Student: How does an antibody grip a helical surface where small alanines lie among glutamate, aspartate and arginine? The target is a bacterial four helix bundle protein, and the binder is an antibody Fv.

Target sequence: MRVWSGGVALAEAVYAATRTFPEDERFGLTSQLRRAAVSIPSNIAEGWGRGSRADYRRFVIVARGSLYEVETQLLLSHRFGFLAQEAYADLRNQTQALSRQLQAMVRSLSASPQSP

Starting binder: VH: EVQLQESGPSLVKPSQTLSLTCSVTGDSVTSNSYSWIRKFPGNKLEYMGYIDPLGKTDYHPSLKSRISITRDTSKNQYYLQLNSVTTEDTATYYCARGALYYWGQGTSVTVSS VL: DIVLTQSPATLSVTPGDSVSLSCRASQSISQLLHWYQQKSHESPRLLIKYAKRLASGIPSRFSGSGSGTDFTLSINSVETEDFGMYFCQQIFENLTTFGGGTKLEIK

Predicted starting complex, target first:
């Protein structure tokens, strides 16, 4: 599943990028970024395990909300000097690609499906 | 699919202001950071600065007193203004989207009398 | 300012040769280094991300290695389309800098 794999890859990249954050941020932006990033693939997987398309779509929308949180926290990390411009730009590319995939998934789950 | 195109004068007189435009298609100018980079005769590259998605800028220290990077989100363009140019500002100027995966074609600018 | 020193300045080779281009940083930058190619009359093209990761669409004859202060771009069996300028870029600091470049030219 492409969107789930993209979420896992983004979480891995966030963990790698946050390793160089100041120790003072261990319970600040480091923790918040990692939690939000892990939430994306976690909610996709939870929704996949649900028994209705409406529930599945709801969890995908929650994953999209977590992605917006990651985007905000990446920008803040960059503005505070924890994340250099080129690393920020690369992670931004990843979040934007995943955003397009989640939007497409929400649209697909909103259509009238044939029963499985 | 992201395309960047520089435009502006190819000749500028010393002490004048160099003004360049980058037109962006296939992406929003607020979707990521956008940069200006120049290549001098002799193939030296200099990163001049960038504008981030929320409009914050940061500039090369040697240029801070005379550089400005701005944008117009309604036109999907961003701009370079370099004041008080000298012949040492003769270069090919590139606009680029971070992470520097997408570069414009470059525009050659000569500063001479 | 982090200074990147590229060597050699010019490297003359015959197609089919394998070559290595050096980039040395004035301080440790971990693996936060990119490599670019620029052919005549073209814009720079990203080759290698984060010292070792091949960029999308780049032939596998290109590879990168190094960490800390010493970095190498390797080209296995140079092809005629590989001649041009090669630049390293540090992305450790917010305001990135480039090396002085290595010109790869036909012998």
């Amino acid at each position: 599943m492409r969107v789930w794999s993209g979420g896992v890859a983004l979480a891995e990249a966030v963990y790698a990028a946050t390793r160089t954050f100041p120790e003072d941020e261990r319970f600040g932006l480091t923790s918040q970024l990692r939690r939000a990033a892990v939430s994306i693939p976690s909610n996709i997987a939870e929704g996949w395990g649900r028994g209705s398309r409406a529930d599945y779509r709801r969890f995908v929308i929650v994953a999209r909300g977590s992605l917006y949180e990651v985007e905000t926290q990446l920008l803040l990390s960059h503005r505070f000097g924890f994340l250099a411009q080129e690393a920020y730009a690369d992670l931004r590319n990843q979040t934007q690609a995943l955003s397009r995939q989640l939007q497409a998934m929400v649209r697909s789950l909103s259509a009238s499906p044939q029963s499985p | 699919e992201v395309q960047l195109q520089e435009s502006g004068p190819s000749l500028v007189k010393p002490s004048q202001t160099l003004s360049l435009t980058c037109s962006v298609t296939g992406d929003s100018v607020t979707s990521n950071s956008y940069s200006w980079i120049r290549k001098f005769p002799g193939n030296k590259l200099e990163y001049m600065g960038y504008i981030d998605p929320l409009g914050k800028t940061d500039y090369h220290p040697s240029l801070k007193s005379r550089i400005s990077i701005t944008r117009d989100t309604s036109k999907n363009q961003y701009y370079l203004q370099l004041n008080s140019v000298t012949t040492e500002d003769t270069a090919t100027y590139y606009c680029a989207r971070g992470a520097l995966y997408y570069w414009g074609q470059g525009t050659s600018v000569t500063v001479s009398s | 300012d982090i200074v990147l020193t590229q060597s050699p300045a010019t490297l003359s080779v015959t197609p089919g040769d394998s070559v290595s281009l050096s980039c040395r940083a004035s301080q440790s930058i971990s693996q936060l280094l990119h490599w670019y190619q620029q052919k005549s009359h073209e814009s720079p093209r990203l080759l290698i991300k984060y010292a070792k990761r091949l960029a999308s669409g780049i032939p596998s004859r290109f590879s990168g290695s190094g960490s800390g202060t010493d970095f190498t771009l390797s080209i296995n069996s140079v092809e005629t389309e590989d001649f041009g300028m090669y630049f390293c870029q540090q992305i450790f600091e917010n305001l990135t800098t480039f090396g002085g470049g290595t010109k790869l030219e036909i012998k």

Tutor: It has to cover nonpolar surface while leaving charged groups with either water or a partner. All binding effects and structures discussed here are predictions, not measurements. Numbering is sequential along each chain. Binder residues are marked heavy or light, and unmarked residues are the target's.

Student: The first candidate is heavy P53E + light F92L. The proline rests against R92, and the phenylalanine grazes A84. What happens?

Tutor: There is a large predicted gain, and this becomes the baseline. Heavy E53 keeps the packing on R92, adds a salt bridge to it and hydrogen-bonds to Y88, while light L92 meets T20. Pairing the arginine with an acid plausibly helps, though either substitution could be responsible.

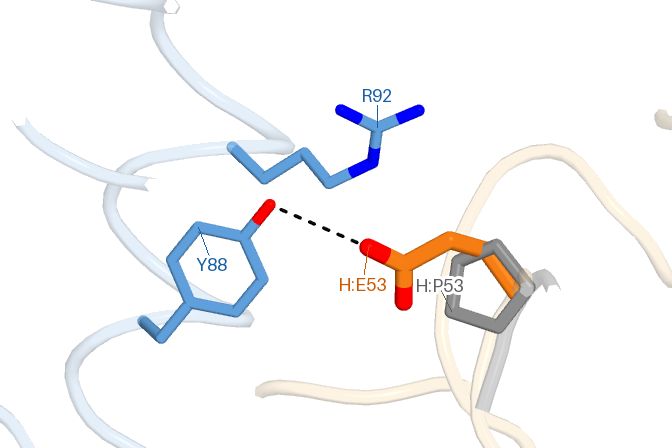
Heavy P53E with target Y88 and R92, the old binder overlaid on the new pose, with the old side chain gray, the new orange and target residues blue. Dashes in these pictures mark polar contacts in a single prediction; the text counts only contacts that most of the models share.

Student: What about heavy N32G + heavy S33L? The asparagine lies against A89 and hydrogen-bonds to its backbone and to N93. The serine hydrogen-bonds to Q85.

Tutor: Predicted affinity decreases, so the baseline stays. Glycine only brushes R92, and leucine touches Q85 without bonding. Removing both polar side chains probably costs useful hydrogen bonds.

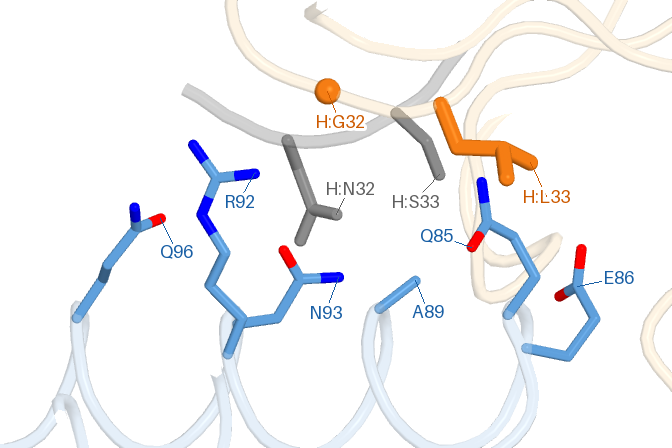
Heavy N32G + heavy S33L with target Q85, A89, R92 and N93.

Student: And heavy Y50I + light Y50N? Heavy Y50 leans on Q85, while light Y50 covers A13, A16 and D90 and hydrogen-bonds to D90.

Tutor: The predicted loss is large. Isoleucine still reaches Q85, but asparagine leaves the alanines and hardly meets D90. That suggests the light chain's ring matters, although both tyrosines change together.

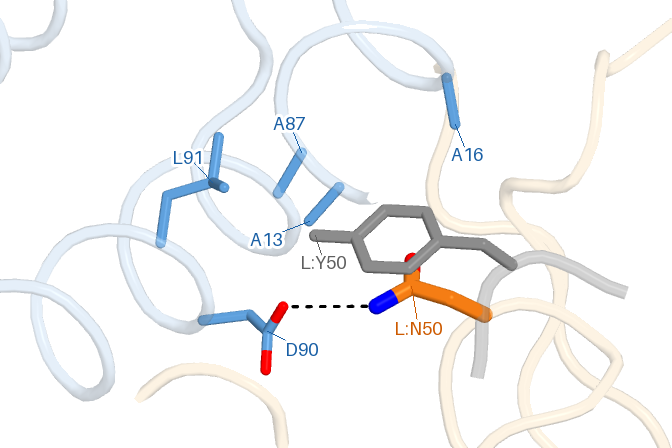
Light Y50N with target A13, A16 and D90.

Student: Heavy Y50N + light T96Y replaces the tyrosine against Q85 and a threonine against E86. How does it fare?

Tutor: The predicted effect is strongly negative. No reliable pose emerges, so contacts cannot explain why.

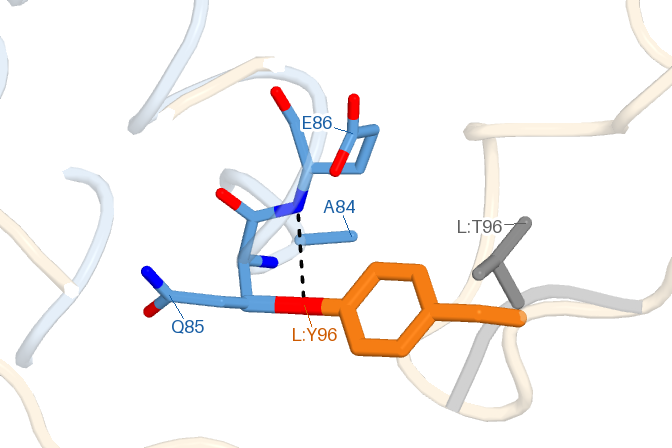
Light T96Y with target A84, Q85 and E86.

Student: Take heavy E53L + light Q31D. The glutamate pairs with R92 and hydrogen-bonds to Y88, and the glutamine hydrogen-bonds to R19.

Tutor: Predicted affinity decreases sharply. Leucine lies against Y88 and R92 without polar bonds, and heavy A99 loses its backbone bond to E86. Aspartate gains a salt bridge to R19, so an attractive new charge pair is apparently no guarantee of a net benefit.

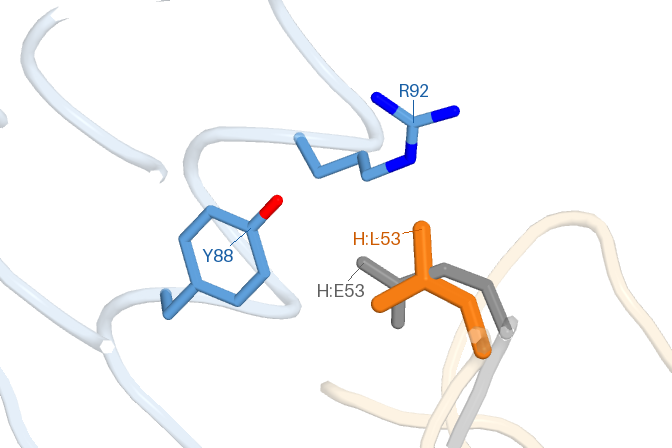
Heavy E53L with target Y88 and R92.

Student: In CDR-H3, what does heavy G98P + heavy A99S do? The glycine backbone bonds to N93. The alanine backbone bonds to E86, and that residue also touches A89 and D90.

Tutor: Predicted affinity is essentially unchanged, and the baseline stays. Proline fits against Q85, E86 and A89, and serine keeps the alanine's packing. Both backbone bonds disappear, but light N94 gains one to Q85, so the changes may cancel.

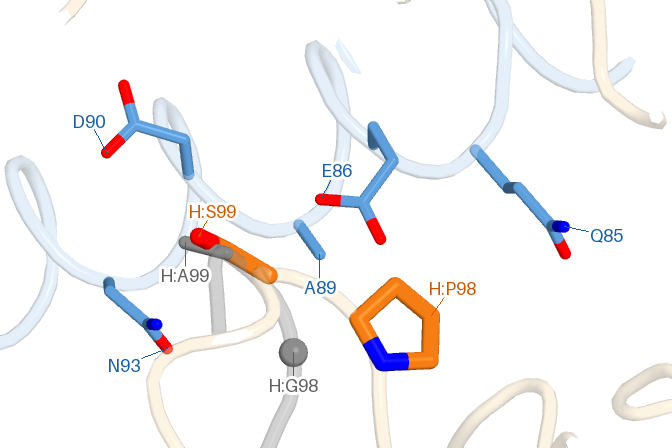
Heavy G98P + heavy A99S with target Q85, E86, A89, D90 and N93.

Student: Next is heavy S31F + light K49M. The serine makes backbone hydrogen bonds to R92 and Q96, and the framework lysine forms a salt bridge with D90.

Tutor: That gives a predicted loss. Phenylalanine keeps only the R92 bond, and methionine scarcely reaches D90. Taking away the aspartate's positive partner is a likely cause, though it is not isolated.

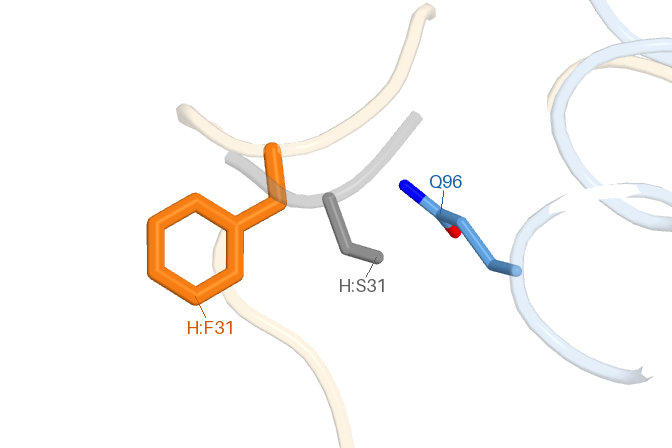
Heavy S31F with target Q96.

Student: Heavy S31R + light S30G changes that same heavy serine, plus a light serine at the fringe of R19 and T20. What follows?

Tutor: The predicted effect is about neutral, so neither is kept. Arginine only skims R92, and glycine skims T20. Several hydrogen bonds vanish, perhaps offset by new packing from light Q31 on A16 and R19 and from light L32 on A17.

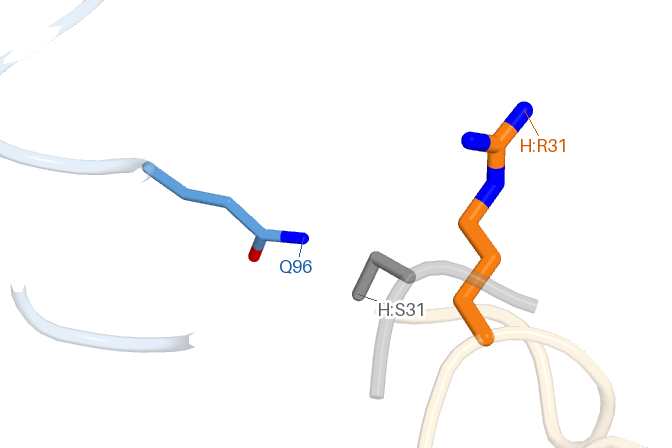
Heavy S31R with target Q96.

Student: How about light E93K + light T96R? The glutamate grazes A84, and the threonine sits against E86.

Tutor: A large predicted loss results. Lysine remains marginal, and arginine finds no stable target contact, despite the acidic E86. Heavy S31, heavy G98 and heavy A99 each lose a backbone bond, which may mean that bulk at light 96 disturbs the neighbouring heavy chain.

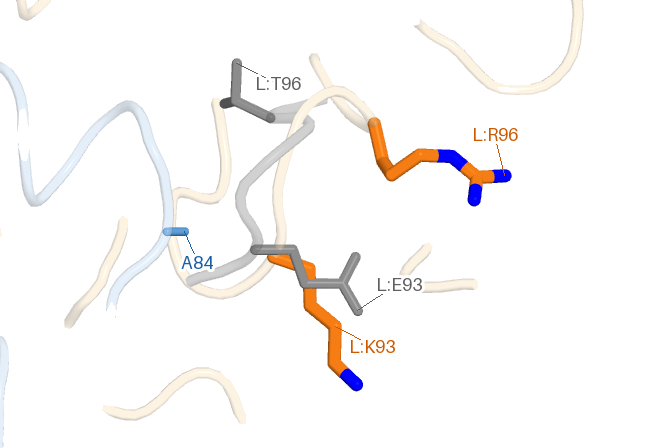
Light E93K + light T96R with target A84, the old binder overlaid on the new pose.

Student: Consider heavy N32Q + light R53L. The asparagine bonds to N93 and the A89 backbone. The arginine touches A9 and forms a salt bridge with E12.

Tutor: Predicted affinity increases, and both substitutions join the baseline. Glutamine preserves the asparagine's contacts, while leucine settles on E12 and A13. The salt bridge goes, as does the bond from heavy E53 to Y88. Nonpolar cover may suit A13, or the longer amide may fit better; this pair cannot separate the two.

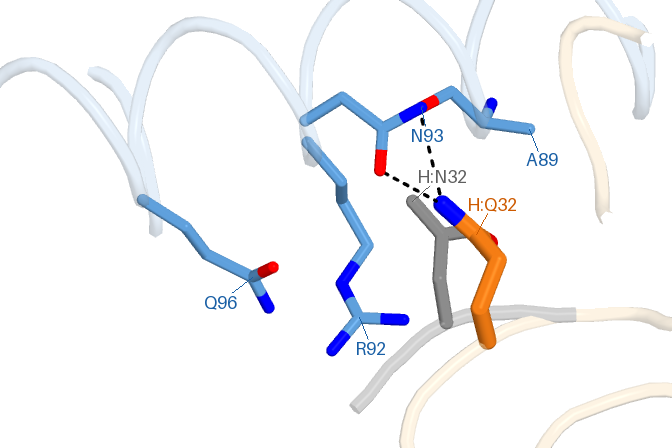
Heavy N32Q with target A89, R92, N93 and Q96.

Student: What of light Q31L + light I91V? The glutamine touches and hydrogen-bonds to R19, and the isoleucine contacts E86 and A87.

Tutor: Predicted affinity holds about level, leaving the baseline in place. Leucine lies against A16 and R19, valine keeps only E86, and light L32 picks up A17. Added packing may make up for what is lost.

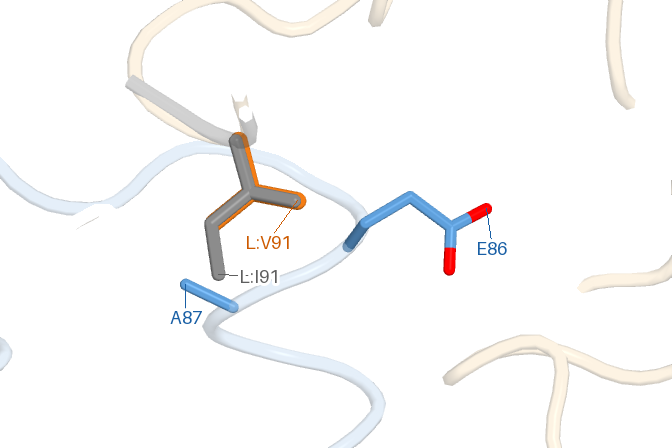
Light I91V with target E86 and A87.

Student: And heavy L100Y + light I91M? Both old residues rest on E86, with the isoleucine also reaching A87.

Tutor: The predicted effect is negative. Tyrosine adds a hydrogen bond to E86, but methionine misses A87. Heavy Q32 and heavy G98 lose their bonds to N93, and heavy A99 its bond to E86. The new shapes may push those loops out of position.

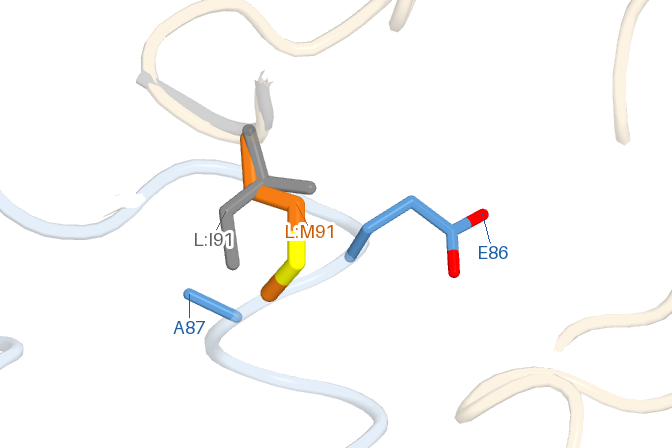
Light I91M with target E86 and A87.

Student: Light Y50R + light E93S replaces the tyrosine over A13, A16 and D90, and the glutamate near A84. What is the result?

Tutor: Predicted affinity decreases greatly. Arginine forms a salt bridge with D90 and touches A13 but leaves A16, while serine stays peripheral. Nearby light chain contacts with E12, R19 and T20 are also lost. Charge seems a poor replacement for the ring's broad fit.

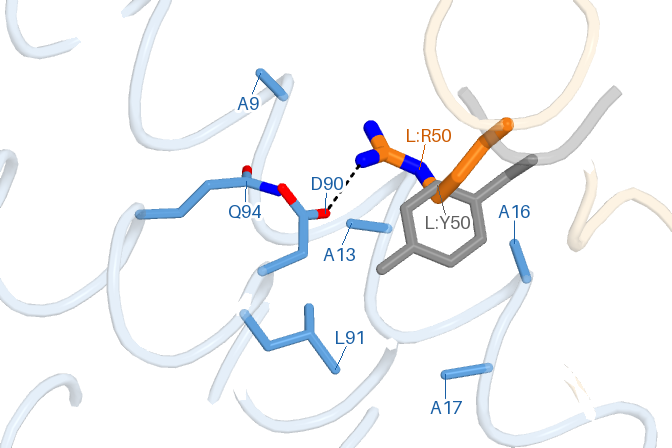
Light Y50R with target A13, A16, D90 and their neighbours.

Student: What about heavy S31V + light Y50S? The serine has a backbone bond to R92, and the tyrosine again spans A13, A16 and D90.

Tutor: It brings a large predicted loss. Valine keeps the R92 bond and adds one to Q96, but light S50 has no lasting contact, and light L53 leaves E12 and A13. The missing tyrosine is the likelier cause, as all three candidates replacing it fare similarly.

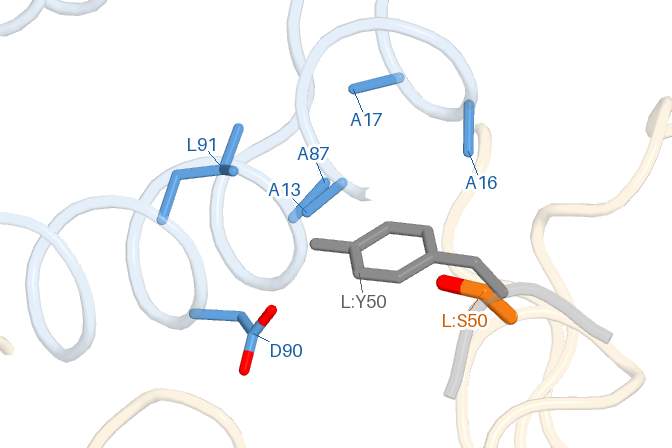
Light Y50S with target A13, A16, D90 and their neighbours.

Student: In heavy G98S + light S30G, the old glycine bonds to N93 through its backbone, and the old serine brushes R19 and T20. How does that compare?

Tutor: There is little predicted change, and the baseline stands. Heavy S98 keeps the N93 bond and adds one to E86, while light G30 grazes T20. The new bond and extra packing may balance several losses, including the salt bridge between heavy E53 and R92, which therefore seems not to be indispensable.

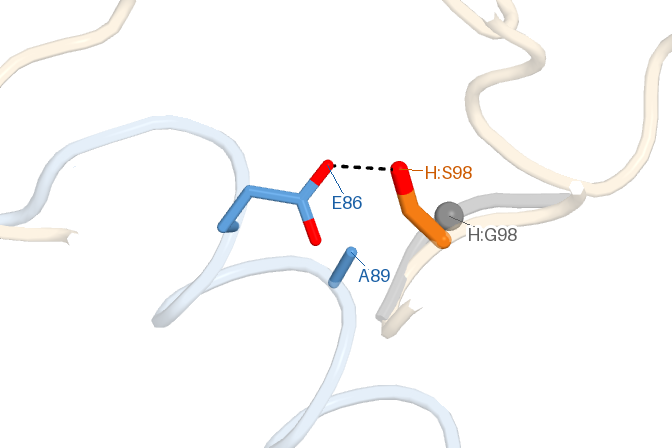
Heavy G98S with target E86 and A89.

Student: And heavy A99V + light L32F? The alanine sits against A89 and D90 with its backbone bonded to E86, and the leucine touches T20.

Tutor: The predicted effect is strongly negative. Phenylalanine reaches A17, T20 and A87, but valine keeps only D90. Heavy Q32 and heavy G98 lose their N93 bonds, and light L92 leaves T20. Crowding from either larger residue is plausible, given that small serine at heavy 99 appears tolerated.

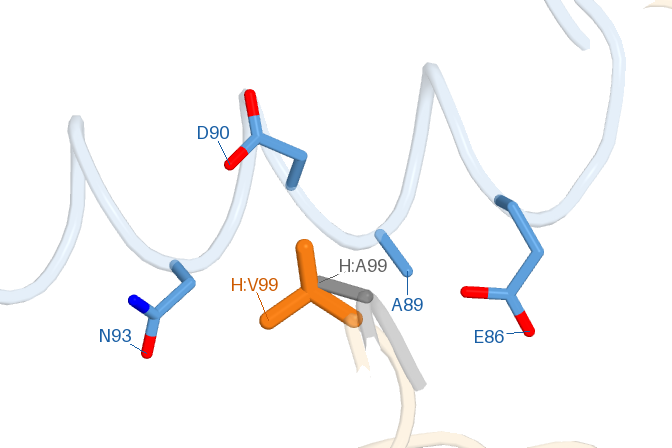
Heavy A99V with target E86, A89, D90 and N93.

Student: Which design comes out best overall?

Tutor: The baseline carrying heavy N32Q + heavy P53E + light R53L + light F92L. It shows a large predicted gain over the start, with a confidently modelled interface.

Final binder: VH: EVQLQESGPSLVKPSQTLSLTCSVTGDSVTSQSYSWIRKFPGNKLEYMGYIDELGKTDYHPSLKSRISITRDTSKNQYYLQLNSVTTEDTATYYCARGALYYWGQGTSVTVSS VL: DIVLTQSPATLSVTPGDSVSLSCRASQSISQLLHWYQQKSHESPRLLIKYAKLLASGIPSRFSGSGSGTDFTLSINSVETEDFGMYFCQQILENLTTFGGGTKLEIK

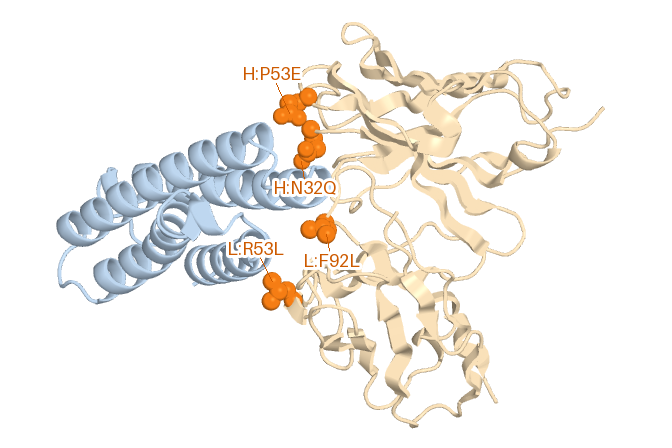
The whole final complex, with the target pale blue, the binder pale orange and side chains that differ from the start as orange spheres.

Student: So what does this target want from a binder?

Tutor: Every candidate pairs two substitutions, so single-position preferences are inferences. The predictions most consistently favor tyrosine at light 50, covering A13 and A16 while bonding to D90, with light K49 supplying a positive charge alongside. They also favor an amide at heavy 32 for A89 and N93, glutamate at heavy 53 facing R92, and leucines at light 53 and light 92 against A13 and T20, respectively.

Around Q85 and E86, they favor keeping heavy S33 and heavy Y50, with compact side chains at heavy 99 and light 96. Heavy 98 and light 30 appear more permissive. The predictions argue against adding much bulk near E86, stripping D90 of its partners, or gaining a salt bridge at the expense of the surrounding fit.